# Mutating a minibinder against ChsH2

Target, ChsH2 C-terminal OB-fold domain-containing protein: MKKNPNAKLEEDWKDLSGTTVLNLPFPDDWTDEELKRMKPIMIKQPLEQKYYHSYGQDSPWFAAVSNGILLGSKCTHCNFVTANPKLACQECYSTDSTVWTKLPSEGKIHAFTVCHFGAEAFLDQTPFILSLIEFEGVDTLFLTRVIGLDTAEASLDWIGMEVKAKFAKLSQLKPTDVYFVPK

Starting binder: GDDYDEDDLVTFDLTFYFKVDGEKRIFHFKETYNYSSPRFYDNFLDDVEEIAKKQFDLSDKQLRNFVRALFFMVFPDWELYWYYNGLIRKH

Predicted complex (target, then binder):
């Protein structure tokens, strides 16, 4: 069994302070009514959880992004190409014909939205641009951020605009490590 | 009131630029919802579909693709969003 390379050594755990449960006051001559009226005990316990995540058979996609490469999936049976990892073809339902294929790093804005709502902190700042990118030879669209356009100048003329992939220099092994900018 | 917490409101103000049947279109959507409602997502999706159906002459297939695309763009699961890249077709 291979050791998980992200596992921390025992020394890293010595200061994992948790909630210490101390002796709580308890009445000497309690009654059932007194216990039923007891104030709820509140425990402030910081929870740190070491979560080991595996992308499984999708791992090559993330490794490729870390190396400036976008991978998709191609069915060798029907030639359908998706912009994402796939184990089985969604068109012909073959379960053993799907191979990794390199996607173009340049494409066109097929559709986009400008969002002016109070985004969650993870969705970053507003306004922002989310786009569906189309690639030559790819049958599905690629959802991504587009950076480097002024949202105040958004117009239908942006549909068809040539864009190119950019890859985060310090990979976090997340899908958002890739984004697109005008060419 | 339990159902009247103003802190649970979210306003969507979005403009979706797309092309259907060779024609470039704009879809404006501005609505406010209670995100703690059990019907939050259903109310959003129903409004998007109803408004889009009234504004555009879309086939049932085109409308379904439109609603799906807009939903994933507004509520992306950034941990798994690459899965969605296989679900949205170009026309």
């Amino acid at each position: 069994m291979k050791k998980n390379p992200n596992a921390k050594l025992e020394e890293d755990w010595k200061d994992l302070s948790g909630t210490t449960v101390l002796n709580l006051p308890f009445p000497d001559d309690w009654t059932d009514e007194e216990l039923k009226r007891m104030k709820p005990i509140m425990i402030k316990q910081p929870l740190e959880q070491k979560y080991y995540h595996s992308y499984g058979q999708d791992s090559p996609w993330f490794a490729a992004v870390s190396n400036g490469i976008l991978l998709g999936s191609k069915c060798t049976h029907c030639n359908f190409v998706t912009a994402n990892p796939k184990l089985a073809c969604q068109e012909c339902y073959s379960t053993d014909s799907t191979v990794w294929t390199k996607l173009p790093s340049e494409g066109k804005i097929h559709a986009f939205t400008v969002c002016h709502f109070g985004a969650e902190a993870f969705l970053d700042q507003t306004p922002f641009i989310l786009s569906l990118i189309e690639f030559e030879g790819v049958d599905t669209l690629f959802l991504t951020r587009v950076i480097g356009l002024d949202t105040a100048e958004a117009s239908l003329d942006w549909i068809g605009m040539e864009v190119k992939a950019k890859f985060a220099k310090l990979s976090q092994l997340k899908p958002t490590d890739v984004y697109f900018v005008p060419k | 009131g339990d159902d009247y917490d103003e802190d649970d409101l979210v306003t969507f103000d979005l403009t979706f630029y797309f092309k259907v049947d060779g024609e470039k279109r704009i879809f404006h959507f501005k609505e406010t919802y209670n995100y703690s409602s059990p019907r939050f997502y259903d109310n959003f999706l129903d409004d998007v579909e109803e408004i889009a159906k009234k504004q555009f002459d879309l086939s049932d297939k085109q409308l379904r693709n439109f609603v799906r695309a807009l939903f994933f763009m507004v509520f992306p699961d950034w941990e798994l969003y690459w899965y969605y890249n296989g679900l949205i077709r170009k026309h």

All structures and binding effects here are computed, not measured.

## Y83->E

Problem: Binder Y83, in helix 3, hydrogen-bonds through its backbone to target N84. Is Y83->E predicted to help or hurt?

Solution: Neither, so the starting design remains the baseline. E83 bonds to target K86 instead, again through its backbone, which may explain why the side chain matters little here.

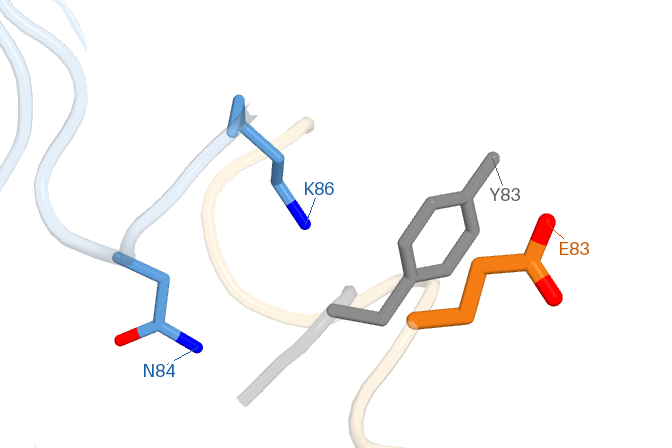
Y83->E beside target N84 and K86, with the old side chain gray, the new one orange and target residues blue. Each close-up shows one of several predicted models, with close polar atoms joined by dashes; the text follows the consensus of the predictions, so the two can differ.

## R89->K

Problem: Binder loop residue R89 rests against target F80 and forms a salt bridge with target E91. Is predicted binding impaired by R89->K?

Solution: No, it's preserved, and the baseline stands. Lysine, also long and positive, keeps both interactions.

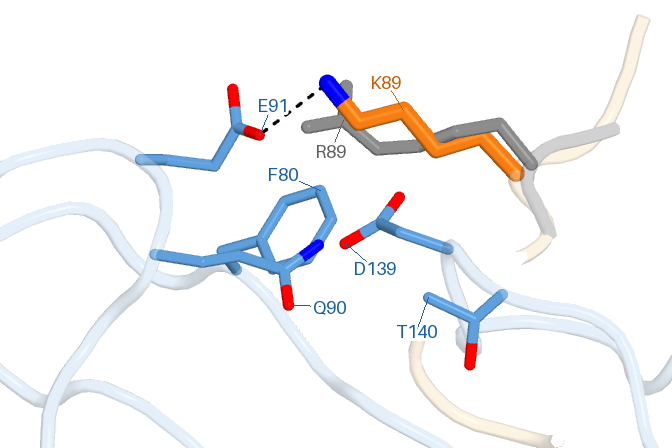
R89->K with target F80, Q90 and E91.

## L14->A

Problem: Binder L14, in strand 1, only grazes target T113, V114 and C115. Does the L14->A variant hold onto the target as well as before in the model?

Solution: Yes, and even better; it becomes the baseline. Alanine grazes the same residues, while helix 3 contacts rearrange. Less bulk may let the strand settle, but the contacts offer no clear explanation.

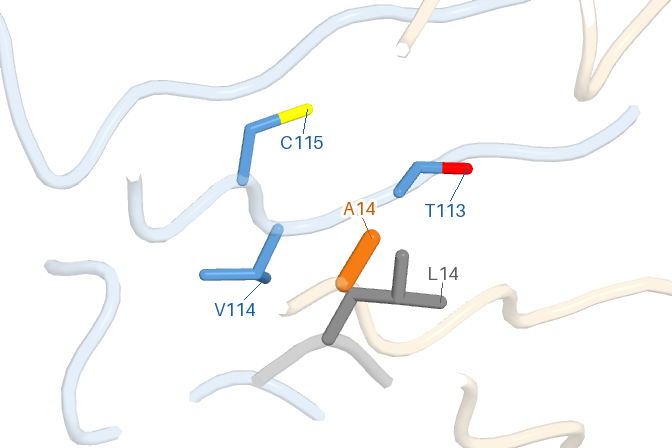
L14->A with target T113, V114 and C115.

## K24->W and R25->W

Problem: In binder strand 2, K24 lies against target L156 and I159 and hydrogen-bonds to the L156 backbone. Binder R25 brushes L156. Could you tell me whether K24->W with R25->W improves predicted affinity?

Solution: No, it drops, and both are discarded. W24 keeps only the packing against target L156, and W25 makes no lasting contact. Losing lysine's reach and hydrogen bond may contribute, though neither mutation is tested alone.

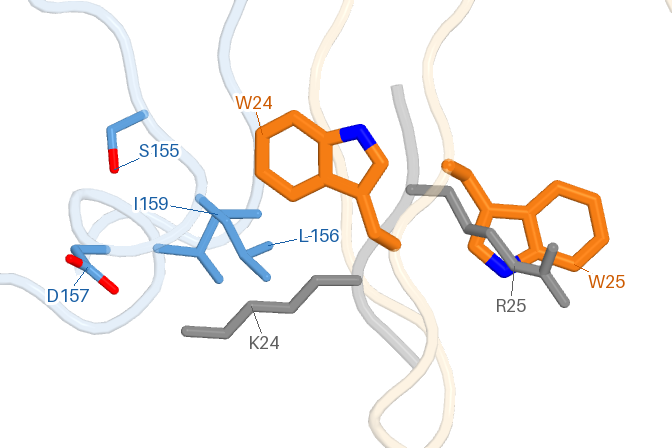
K24->W and R25->W near target L156 and I159.

## V10->L

Problem: Binder V10, in strand 1, just reaches target A119. Is V10->L expected to help or hurt?

Solution: Neither, so valine stays. The longer leucine packs against target A119 and F122, but this extra hydrophobic contact brings no evident benefit.

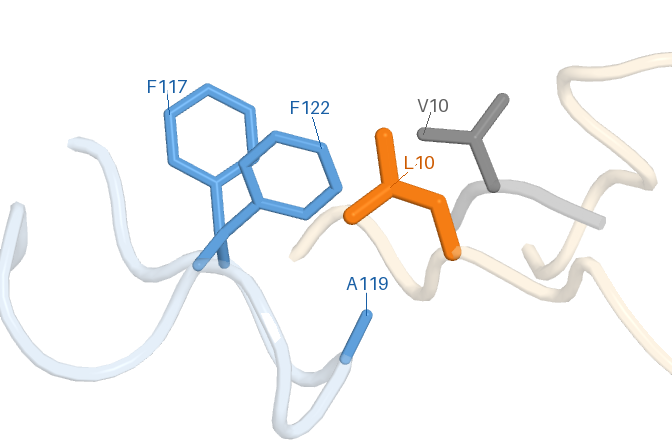
V10->L with target F117, A119 and F122.

## R89->N

Problem: In the current baseline, binder R89 contacts target F80, pairs with E91 and hydrogen-bonds to the Q90 backbone. Is computed binding impaired by R89->N?

Solution: No, it's preserved; the baseline keeps arginine. Asparagine gives up target F80 and E91 but bonds to Q90. Together with the lysine variant, this suggests a tolerant position whose salt bridge is dispensable.

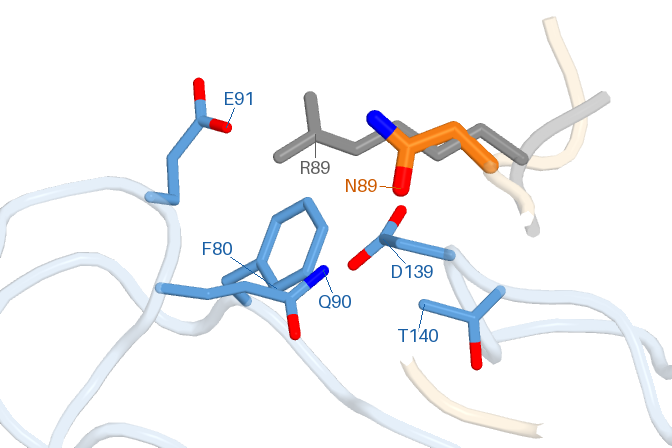
R89->N with target F80, Q90 and E91.

## P76->E

Problem: Binder P76, in the loop after helix 2, has no persistent target contact. Is the P76->E variant predicted to hold on as well as before?

Solution: Yes, and even better, so it joins L14->A in the baseline. E76 only skims target F122, but binder L70 now meets target T113, and binder M73 meets target L143 and T144. Removing proline's rigid ring may let helix 2 seat more closely.

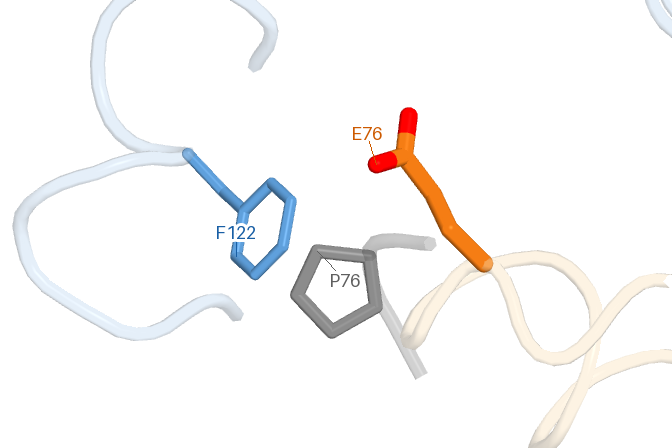
P76->E near target F122, with the old binder laid onto the new pose.

## R25->E and Y83->R

Problem: Binder R25 brushes target L156, and binder Y83 now bonds through its backbone to target K86. Would you say R25->E with Y83->R improves modelled affinity?

Solution: No, it drops, and neither is kept. E25 still brushes target L156, while R83 loses the hydrogen bond. Arginine may be repelled by target K86, but the charge reversal at binder position 25 could also be responsible.

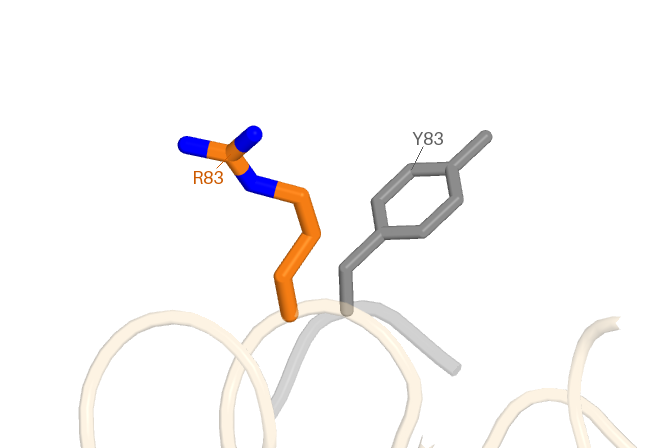
Y83->R, with no target residue close enough to draw.

## F12->Y and F75->S

Problem: Binder F12, in strand 1, packs against target F117. Binder F75, in helix 2, lightly touches target F117 and F122. Are F12->Y and F75->S together predicted to help or hurt?

Solution: They hurt, so the baseline stands. Y12 retains target F117, whereas S75 loses steady contact. A small polar residue probably suits this aromatic patch poorly, although the pairing leaves the cause uncertain.

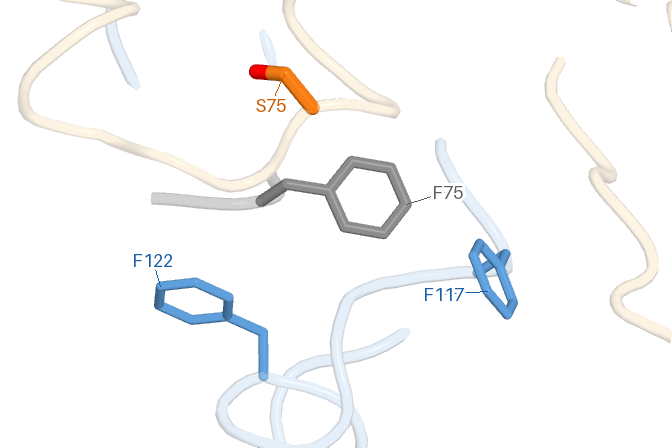
F75->S with target F117 and F122.

## K19->E and L70->A

Problem: Binder K19, in strand 1, grazes target I159. Binder L70, in helix 2, presses on target T113 and L130. Is predicted binding impaired by K19->E with L70->A?

Solution: Not at all; it's greatly enhanced, and both enter the baseline. E19 still grazes target I159, and A70 only lightly meets target T113, L130 and L143. Binder V10, T15 and F66 gain contacts with target F117, T113 and A111, respectively. A smaller residue 70 may let its neighbors approach, but the two mutations' contributions cannot be separated.

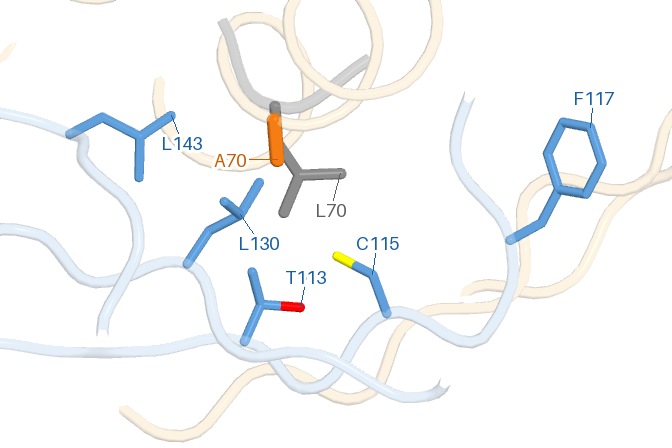
L70->A with target T113, L130 and L143.

## L87->A

Problem: Binder L87, in helix 3, makes only glancing contact with target Q90. Does the L87->A variant hold on as well as before in the model?

Solution: No, far less well, so leucine stays. Alanine still grazes target Q90, but the pose shifts, and binder V10, T15 and F66 lose their newly gained contacts. The local contact doesn't explain this; leucine may support the binder's own shape.

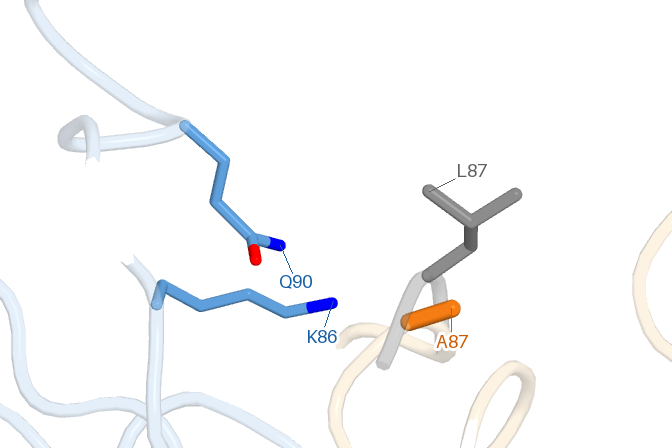
L87->A with target K86 and Q90.

## Y17->M and E76->Y

Problem: Binder Y17, in strand 1, pairs backbones with target F112 and packs against target F112, A154, S155 and L156. Binder E76 now touches target A119 and hydrogen-bonds to the A121 backbone. Can you tell whether Y17->M with E76->Y improves predicted affinity?

Solution: No, it drops sharply, and both are rejected. The model finds no reliable placement for the binder, so the new contacts are unknown. Losing either tyrosine's broad ring or glutamate's fit in the loop could matter.

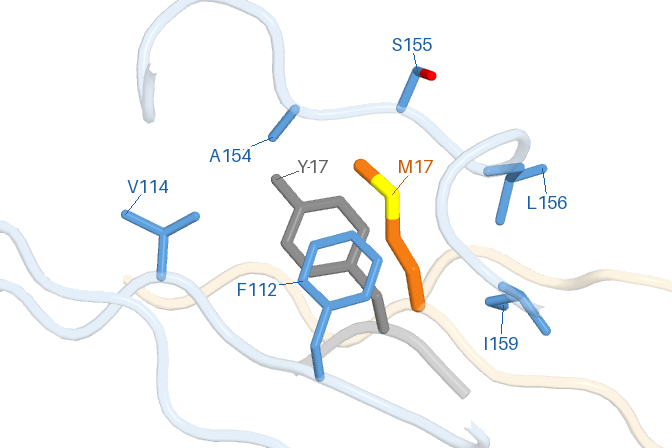
Y17->M with target F112, A154, S155 and L156.

## F75->Y

Problem: Binder F75 now packs against target F117. Is F75->Y expected to help or hurt?

Solution: It hurts badly, so phenylalanine stays. Y75 makes no lasting contact, the pose moves, and binder A14, T15 and F66 lose contacts. Both tyrosine and the earlier serine carry a hydroxyl, suggesting this spot prefers a fully nonpolar side chain.

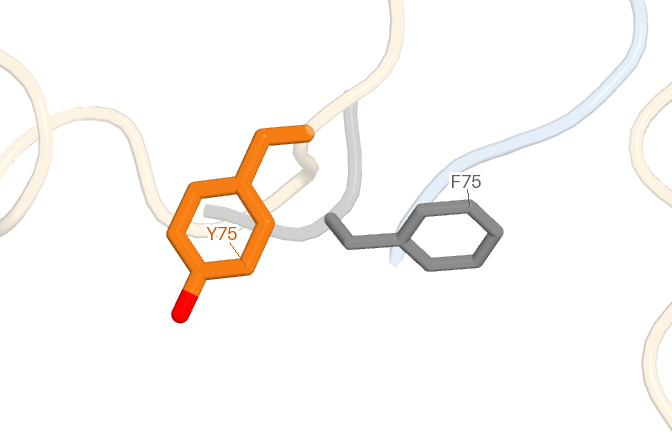
F75->Y, with the old binder laid onto the new pose and no target residue close enough to draw.

## F66->V

Problem: Binder F66, in helix 2, nestles against target A111, F112, T113, L132 and L143. Is computed binding impaired by F66->V?

Solution: Yes, severely, and the baseline stands. Valine holds none of these contacts, and binder T15, V74 and N85 also lose interactions. It is probably too short to fill this largely hydrophobic site.

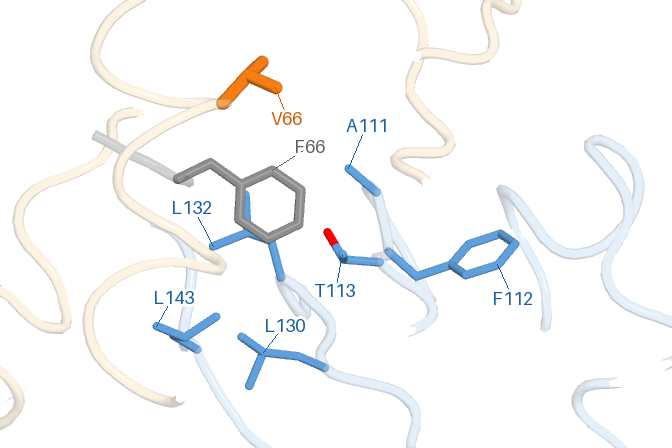
F66->V with target A111, F112, T113, L132 and L143.

## A14->S and Y17->E

Problem: Binder A14 now sits against target C115, while binder Y17 spans target F112 and A154 through L156. Is a variant with A14->S and Y17->E predicted to hold on as well as before?

Solution: No, far less well, so neither is kept. S14 still meets target C115. E17 keeps target F112, including the backbone bond, and L156, but loses A154 and S155. Both variants replacing Y17 fare badly, hinting that its ring matters, though each carries a second mutation.

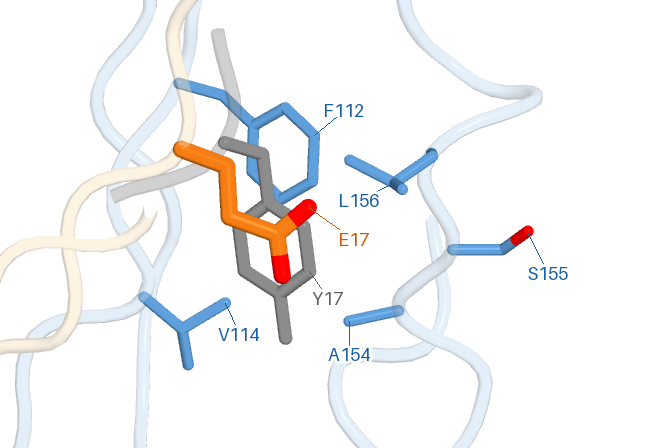
Y17->E with target F112, A154, S155 and L156.

## The best design and what the target favors

The best design carries L14->A, K19->E, L70->A and P76->E, and is predicted to bind far better than the start, with a confidently modelled interface.

Final binder: GDDYDEDDLVTFDATFYFEVDGEKRIFHFKETYNYSSPRFYDNFLDDVEEIAKKQFDLSDKQLRNFVRAAFFMVFEDWELYWYYNGLIRKH

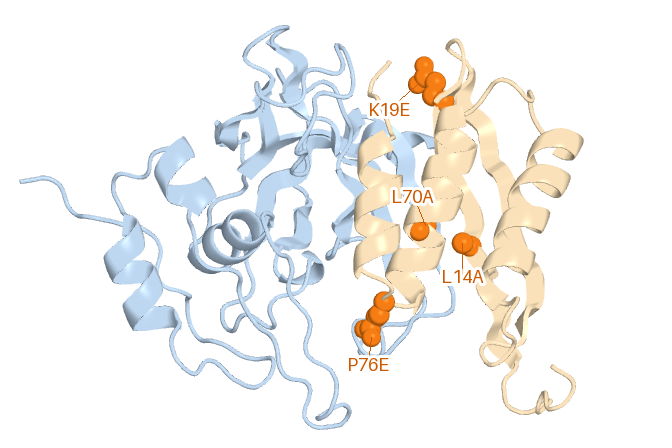
The final complex, with the target pale blue, the binder pale orange and side chains that differ from the start as orange spheres.

The predictions favor a binder that pairs backbones with the target's strand, through binder D13, T15 and Y17 opposite target H116, V114 and F112. They favor large rings at binder F66, against target A111, L132 and L143, at F75, against target F117, and probably at Y17. Alanine suits binder position 14, and glutamate beats proline at 76. Alanine at 70 and glutamate at 19 are supported only as a pair.

Binder M73, V74, W78, Y81, W82 and I88 supply further hydrophobic packing, and N85 and K90 add hydrogen bonds, though none is tested by mutation. Binder positions 10 and 89 tolerate the substitutions tried.

The predictions argue against shrinking binder F66, adding a hydroxyl at 75, or placing tryptophans at both 24 and 25. They also favor keeping binder L87, even though it has little contact with the target.